An antibody Fv modelled against a TusA family sulfurtransferase

The starting design was an antibody Fv that sat across a helix of a TusA family sulfurtransferase from Bacillota, its heavy chain covering a hydrophobic stretch and its light chain reaching the neighbouring strand. All structures and binding outcomes described here were computed, not measured.

Target sequence: MSEFLDCVGYICPVPVVKAQIKYKKIGIGECVTVISDHSCTPQGLKDGFKKYNCEITVEEDDGIWEITIKKLG

Starting design: VH: QVQLVQSGAEVKKPGASVKVSCKASGYDLDDFLMHWVRQAPGQGLEWMGEIVSMYDFTNYNEKFNTRVTMTRDTSTSTVYMELSSLRSEDTAVYYCVLEPFGSDEDGDDYWGQGTTVTVSS VL: DIQLTQSPSFLSASVGDRVTITCSASTSVSSVEWYQQKPGKAPKLLIYTTSKHNSGVPSRFSGSGSGTEFTLTISSLQPEDFATYYCHQDFYPPYTFGQGTKLEIK

Here is the predicted structure of the unmutated complex.
Amino acid sequence: MSEFLDCVGYICPVPVVKAQIKYKKIGIGECVTVISDHSCTPQGLKDGFKKYNCEITVEEDDGIWEITIKKLG
Amino acid sequence: QVQLVQSGAEVKKPGASVKVSCKASGYDLDDFLMHWVRQAPGQGLEWMGEIVSMYDFTNYNEKFNTRVTMTRDTSTSTVYMELSSLRSEDTAVYYCVLEPFGSDEDGDDYWGQGTTVTVSS
Amino acid sequence: DIQLTQSPSFLSASVGDRVTITCSASTSVSSVEWYQQKPGKAPKLLIYTTSKHNSGVPSRFSGSGSGTEFTLTISSLQPEDFATYYCHQDFYPPYTFGQGTKLEIK
């Protein structure tokens, strides 16, 4: 299961804050996927989730980033 | 336990401004997202905007555009919402709503007790 | 703006009844929240992430749905369940609430 956050138009680090809020509301094996049009968001998410046991996958298409954070523990 | 205490009821005339405060206790102001939501008498709930405490970032519902301003005072763990150019349709109960973020495993949100703002001539 | 339309807007039911409230979104959202509000009180979160219970919420409340269609079900109404119920989306701003469903005793 994946929760989606549409963060198009949001400046960094707001997507990270919203992802952290949503992440606490999902269970192990579930995902949060962030949609962003700011190139800083992928690294911001990697940094903001460094202390968590999670897997981060980044995909980019035409200036839109889709970042999926899977809770592993 | 997080508690949100809002300022008292206000009576205003059209064209005035109102500034409602929301003080958070039991939580670090730098670690939450605060929303403001209002409810006119007998009506539903309307989201007004949000402020991210750590970054002093705001995002407002475009319906209120230039009329709403949200600010924070980190020294007192208080968030303010100011609504200017008041009209009778702004008569409502105004709620602050806290969403904590970080590693806690709490899915709850926290609501203030509400502040009644009445706009009448 | 994402419009949430609840059905019904008003519902009269008896203690022990099974009640279903629907929330229809104008475009797909990943999840909704359900709030309960009693007169003179702030709304209280019941269900988050479509189907997950907030702390202390009785098991008779259940949520389900996906995409544009979501439901809140109360399996056996209790006297304390008579209130107004709102669905809410925080997928894309401005965040919006349904118009509410007022549930009254009959």

Binder residues carry H: or L: for the heavy or light chain, each numbered sequentially, and target residues have no prefix. H:Leu33, H:Val52, H:Tyr55, H:Phe57 and H:Phe101 covered the patch formed by Pro13, Val14, Val17 and Ile21. Beside it, H:Glu50, L:Asp90 and H:Glu99 formed salt bridges with Lys18, Lys22 and Lys25, respectively. Light-chain loops lay against Glu3, Phe4, Asp6 and Tyr10.

In round 1, the H:p.Gly102Trp + H:p.Gly107Asp + L:p.Tyr95Ser variant probably bound far less strongly than the starting design. Both CDR-H3 glycines had only grazed the target, whereas L:Tyr95 had hydrogen-bonded to Tyr10 and Lys18. The variant could not be placed reliably. Crowding in the loop or loss of the tyrosine's bonds may have been responsible, but neither was isolated.

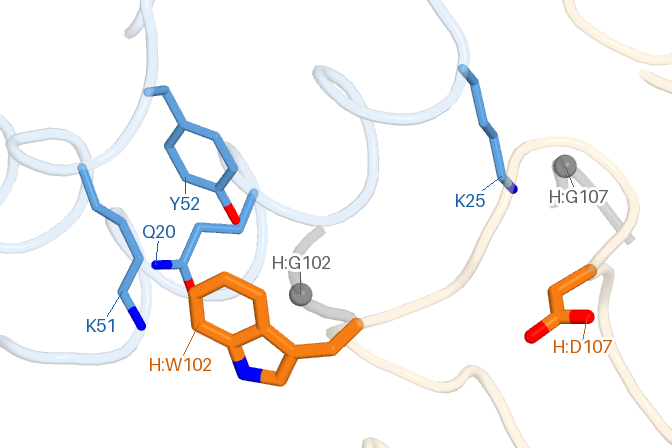
H:p.Gly102Trp + H:p.Gly107Asp, with old side chains in gray, new ones in orange, and target residues Gln20, Lys25, Lys51 and Tyr52 in blue. Each close-up shows one of several predicted models, with close polar atoms joined by dashes; only those that persist from model to model count as bonds in the text.

Relative to the starting design, H:p.Phe101Tyr + L:p.Ser30Met + L:p.Thr49Asp made the predicted interaction far weaker in round 2. H:Phe101 had covered Val17 and Ile21, L:Ser30 had hydrogen-bonded to Glu3 and the Phe4 backbone, and L:Thr49 had rested against Glu3. No dependable complex emerged. Methionine lacks serine's hydroxyl and aspartate could repel Glu3, so either might have contributed.

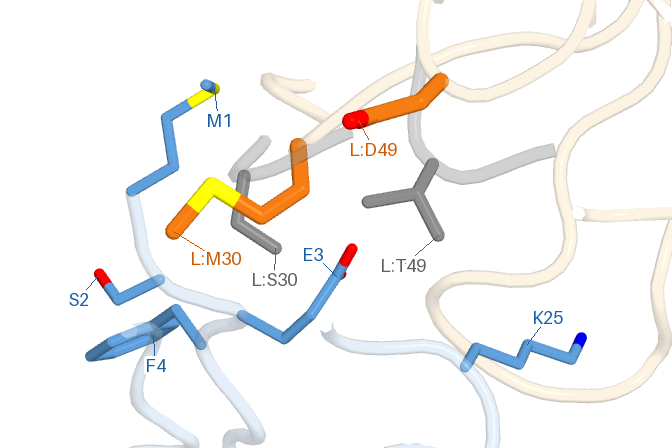
L:p.Ser30Met + L:p.Thr49Asp with target residues Met1, Ser2, Glu3, Phe4 and Lys25.

For L:p.Pro93Ala in round 3, predicted binding persisted essentially unchanged, and the starting design was retained. The CDR-L3 proline had lain against Tyr10, which alanine only brushed, suggesting that this packing contributed little.

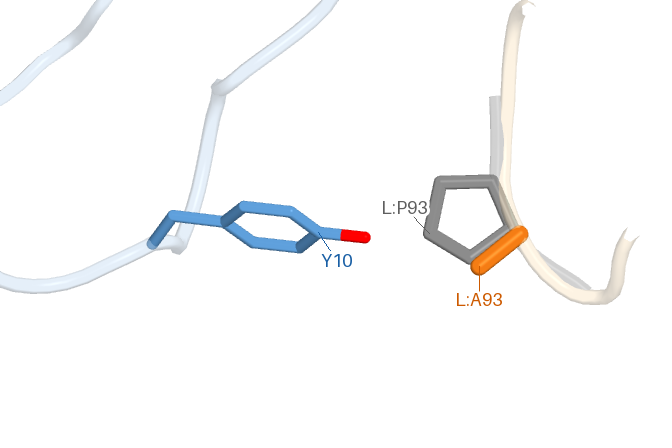
L:p.Pro93Ala with target residue Tyr10.

The L:p.Asp90Ser variant of round 4 was dropped, as it was predicted to bind worse. This CDR-L3 position exchanged its salt bridge to Lys22 for hydrogen bonds to Lys25. The binder shifted and, despite some new contacts, H:Glu50 lost Tyr10 and Lys18. The aspartate's charge may therefore have helped hold the Fv in register along the helix.

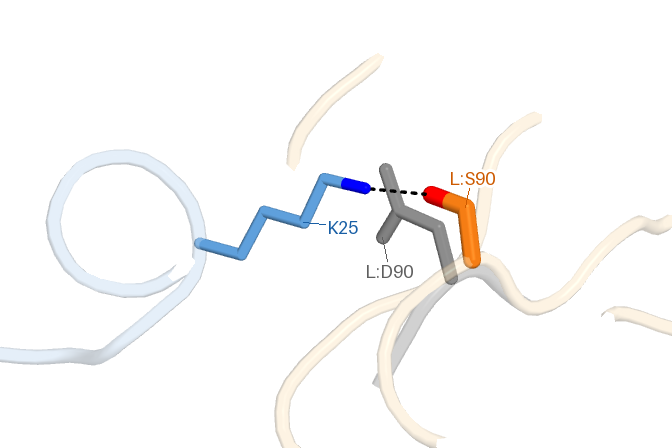
L:p.Asp90Ser with target residue Lys25, the old binder superimposed on the new pose.

In round 5, the L:p.Ser30Leu variant was modelled as a far weaker binder than the starting design, and it had no trustworthy placement. A leucine side chain cannot reproduce this CDR-L1 serine's hydrogen bonds to Glu3 and the Phe4 backbone, and its branched bulk probably suited the strand poorly.

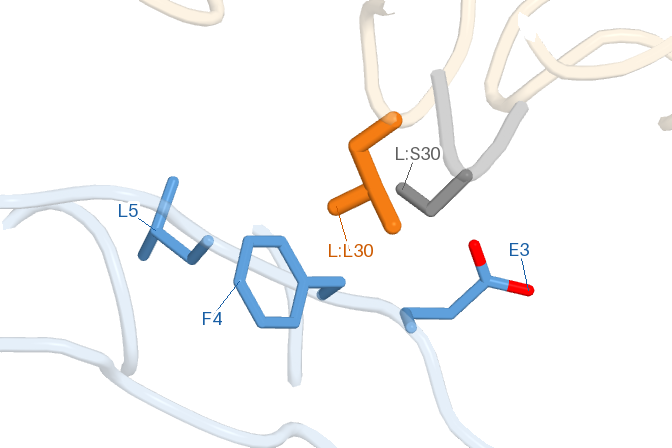
L:p.Ser30Leu with target residues Glu3, Phe4 and Leu5.

Had L:p.Tyr48Ser been adopted in round 6, it would have roughly matched the starting design in predicted binding. This framework position touched Lys25 with either side chain. L:Glu33 and L:Thr49 gained contacts with that lysine, perhaps offsetting those lost between H:Glu50 and Tyr10 and between H:Phe57 and Ile11.

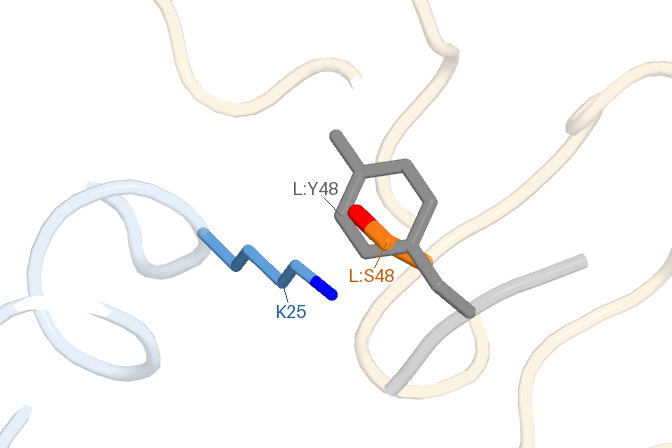
L:p.Tyr48Ser with target residue Lys25.

In round 7, the H:p.Phe57Trp variant was predicted to bind more strongly and became the best design so far. In CDR-H2, phenylalanine had contacted Ile11 and Val14, while tryptophan spanned Tyr10, Val14 and Lys18. The broader ring presumably buried enough surface to outweigh the loss of hydrogen bonds from H:Glu50 and H:Asn59 to Tyr10.

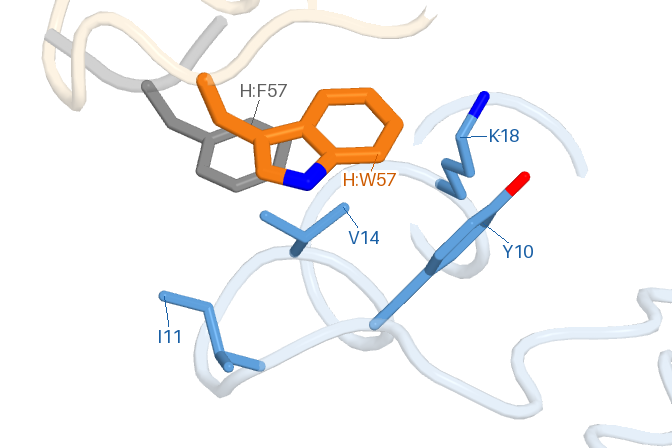
H:p.Phe57Trp with target residues Tyr10, Ile11, Val14 and Lys18.

Relative to that design, H:p.Tyr55Asn + L:p.Ser31Gly + L:p.Asp90Leu weakened the computed interaction in round 8 and was set aside. H:Tyr55 had leaned on Pro13, but asparagine only skimmed that area. Glycine gave up the hydrogen bond to Glu3, and leucine the salt bridge to Lys22. Any of these losses could have mattered, and the last echoed round 4.

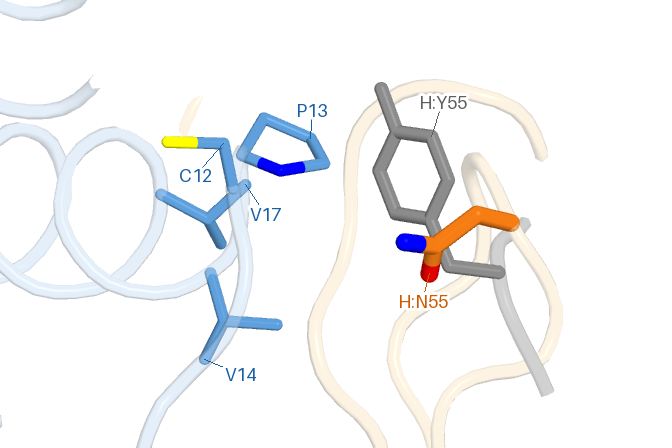
H:p.Tyr55Asn with target residues Cys12, Pro13, Val14 and Val17.

For L:p.Phe91Gln in round 9, predicted binding improved, and the replacement joined H:Trp57 in the best design so far. Glutamine preserved this CDR-L3 position's packing against Phe4 and added a main-chain hydrogen bond to the Asp6 backbone, while H:Asn59 regained its bond to Tyr10. The more flexible side chain may have helped indirectly, by letting the loop settle against the strand.

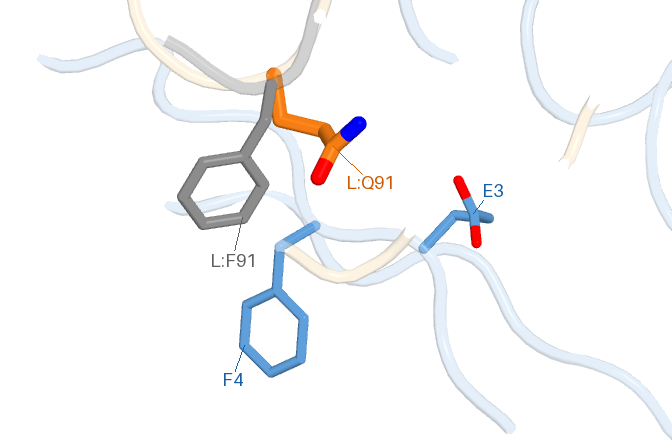
L:p.Phe91Gln with target residues Glu3 and Phe4.

The H:p.Glu50Asp + L:p.Ser31Thr + L:p.Lys52Arg variant of round 10 was discarded, with far worse predicted binding. The three positions lost, respectively, the salt bridge to Lys18, the hydrogen bond to Glu3, and the contacts with Ile26 and Glu30. The binder moved, leaving threonine and arginine with only glancing contacts elsewhere. Each replacement was conservative, which suggests that reach and shape mattered as well as charge, though none could be singled out.

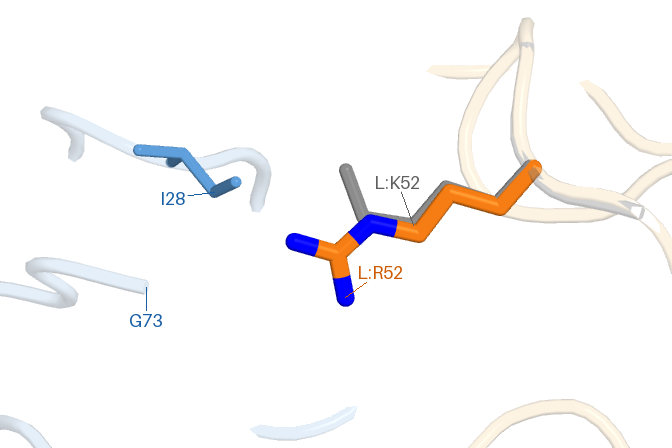
L:p.Lys52Arg with target residues Ile28 and Gly73, the old binder superimposed on the new pose.

In round 11, the L:p.Pro93Tyr variant was computed to be a far weaker binder than the best design so far. Proline had by then only lightly touched Asp6 and Tyr10, whereas tyrosine pressed against Tyr10 and Lys18 and hydrogen-bonded to the lysine. H:Trp57 lost a contact with Ile11 present in the parent model, but the contacts did not explain so large a decline.

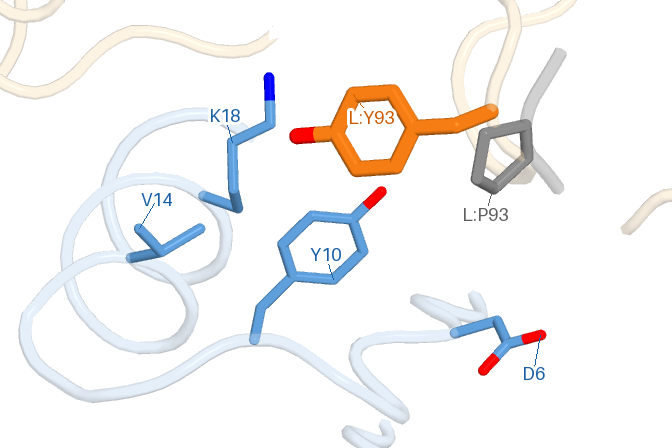
L:p.Pro93Tyr with target residues Asp6, Tyr10, Val14 and Lys18.

Had L:p.Ser30His gone ahead in round 12, the best design so far would have remained the better predicted binder. Histidine lay against Phe4 but lost serine's packing with Glu3 and its hydrogen bond to the Phe4 backbone, and CDR-L2 contacts rearranged. As with leucine, a larger residue seemed unable to stand in for the small hydroxyl side chain.

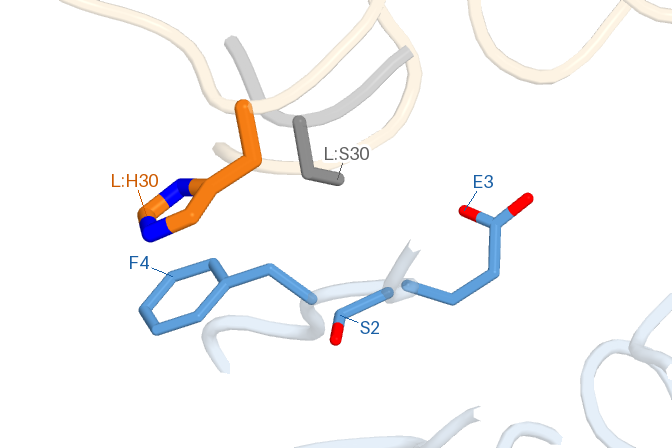
L:p.Ser30His with target residues Ser2, Glu3 and Phe4.

In round 13, the H:p.Gly107Val + H:p.Asp109Asn + L:p.Pro93Ala variant was expected to bind more strongly, and all three replacements were carried forward. Valine packed against Lys24 and Lys25, where glycine had scarcely reached Lys25. Asparagine brushed Lys25, whereas aspartate had made no lasting contact, and alanine stayed marginal near Tyr10. Elsewhere, H:Asp106 gained a backbone hydrogen bond to Lys24, L:Glu33 a salt bridge to Lys25, and L:Ser30 packing with Phe4. Valine against the lysines' hydrocarbon stems was a plausible cause, especially as the alanine had been neutral earlier, but it was never tested alone.

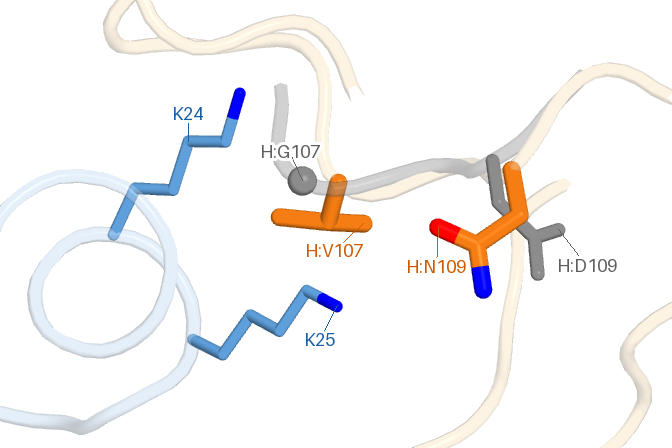
H:p.Gly107Val + H:p.Asp109Asn with target residues Lys24 and Lys25.

Relative to this new best design, H:p.Glu99Leu + H:p.Val107Glu + L:p.Ser30Tyr made the modelled interaction weaker in round 14 and was not kept. Leucine still touched Ile21 but could not pair with Lys25, and glutamate forfeited valine's packing. Tyrosine rested on Phe4 without serine's bond to its backbone. L:Glu33 also lost Lys25, and L:Asp90 came close to the like-charged Glu3, leaving several possible causes.

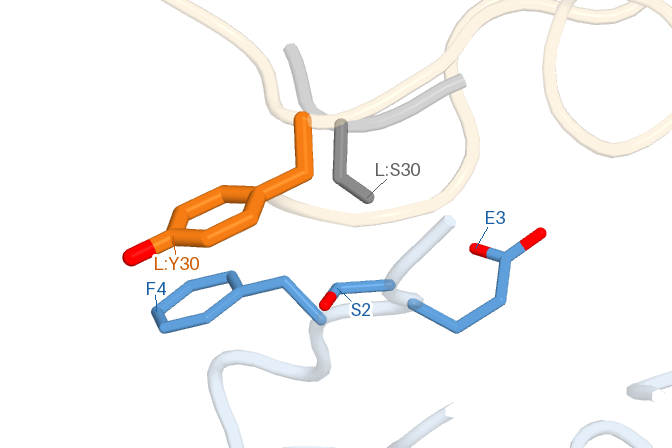
L:p.Ser30Tyr with target residues Ser2, Glu3 and Phe4.

For H:p.Phe101Tyr in round 15, predicted binding stayed about level with the best design so far, and phenylalanine was retained. Both rings covered Val17 and Ile21, so the hydroxyl appeared to add little. This pointed to the light-chain replacements as the likelier trouble in round 2, although the background had since changed.

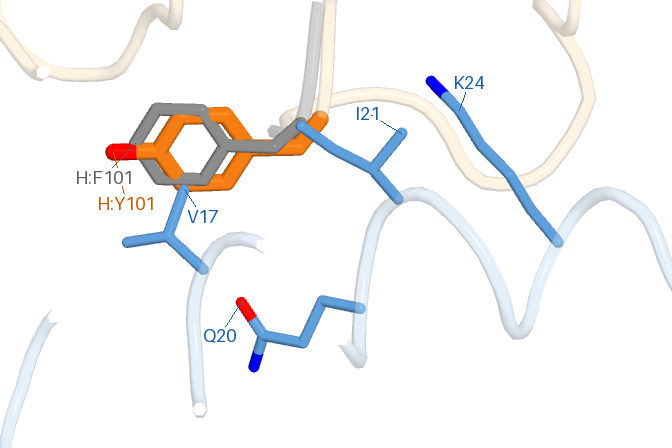
H:p.Phe101Tyr with target residues Val17, Gln20, Ile21 and Lys24.

The H:p.Ser103Asp variant of round 16 brought no clear predicted gain or loss and was not adopted. Both residues hydrogen-bonded to Lys24 through the CDR-H3 backbone, which probably explains why the exchange made little difference.

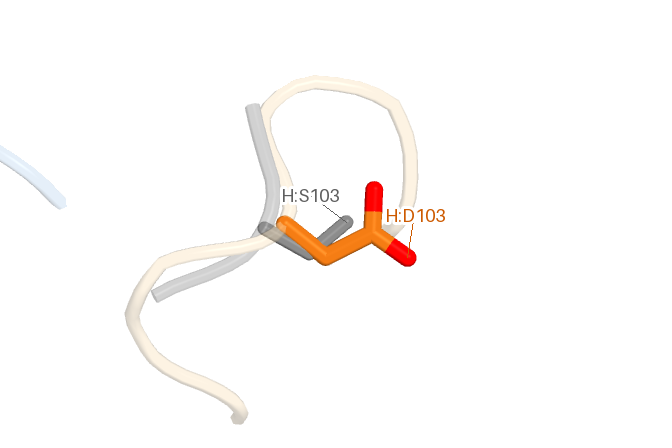
H:p.Ser103Asp, with no target residue near enough to be drawn.

The best design overall came from round 13 and carried H:p.Phe57Trp + H:p.Gly107Val + H:p.Asp109Asn + L:p.Phe91Gln + L:p.Pro93Ala. It was predicted to bind far better than the starting design, with a confidently modelled interface.

Final design: VH: QVQLVQSGAEVKKPGASVKVSCKASGYDLDDFLMHWVRQAPGQGLEWMGEIVSMYDWTNYNEKFNTRVTMTRDTSTSTVYMELSSLRSEDTAVYYCVLEPFGSDEDVDNYWGQGTTVTVSS VL: DIQLTQSPSFLSASVGDRVTITCSASTSVSSVEWYQQKPGKAPKLLIYTTSKHNSGVPSRFSGSGSGTEFTLTISSLQPEDFATYYCHQDQYAPYTFGQGTKLEIK

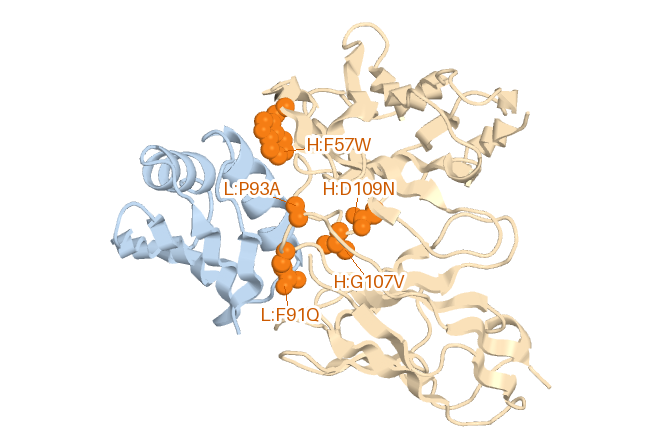
The whole final complex, with the target in pale blue, the binder in pale orange, and side chains that differ from the start as orange spheres.

Taken together, the predictions favored hydrophobic cover for the target's helix, with tryptophan at H:57 over Tyr10, Ile11, Val14 and Lys18, and phenylalanine or tyrosine at H:101 over Val17 and Ile21. They favored keeping acids opposite the lysines, namely H:Glu50 for Lys18, L:Asp90 for Lys22, and H:Glu99 and L:Glu33 for Lys25, although only L:Asp90 was tested alone. Valine at H:107 with asparagine at H:109 appeared to suit Lys24 and Lys25. Along the strand, the preferred residues were serine at L:30 and glutamine at L:91, both bonded to the target's backbone. The changes to avoid were larger residues at L:30, tyrosine in place of proline or alanine at L:93, and combinations, even conservative ones, that disturbed the salt bridges and hydrogen bonds around the hydrophobic patch.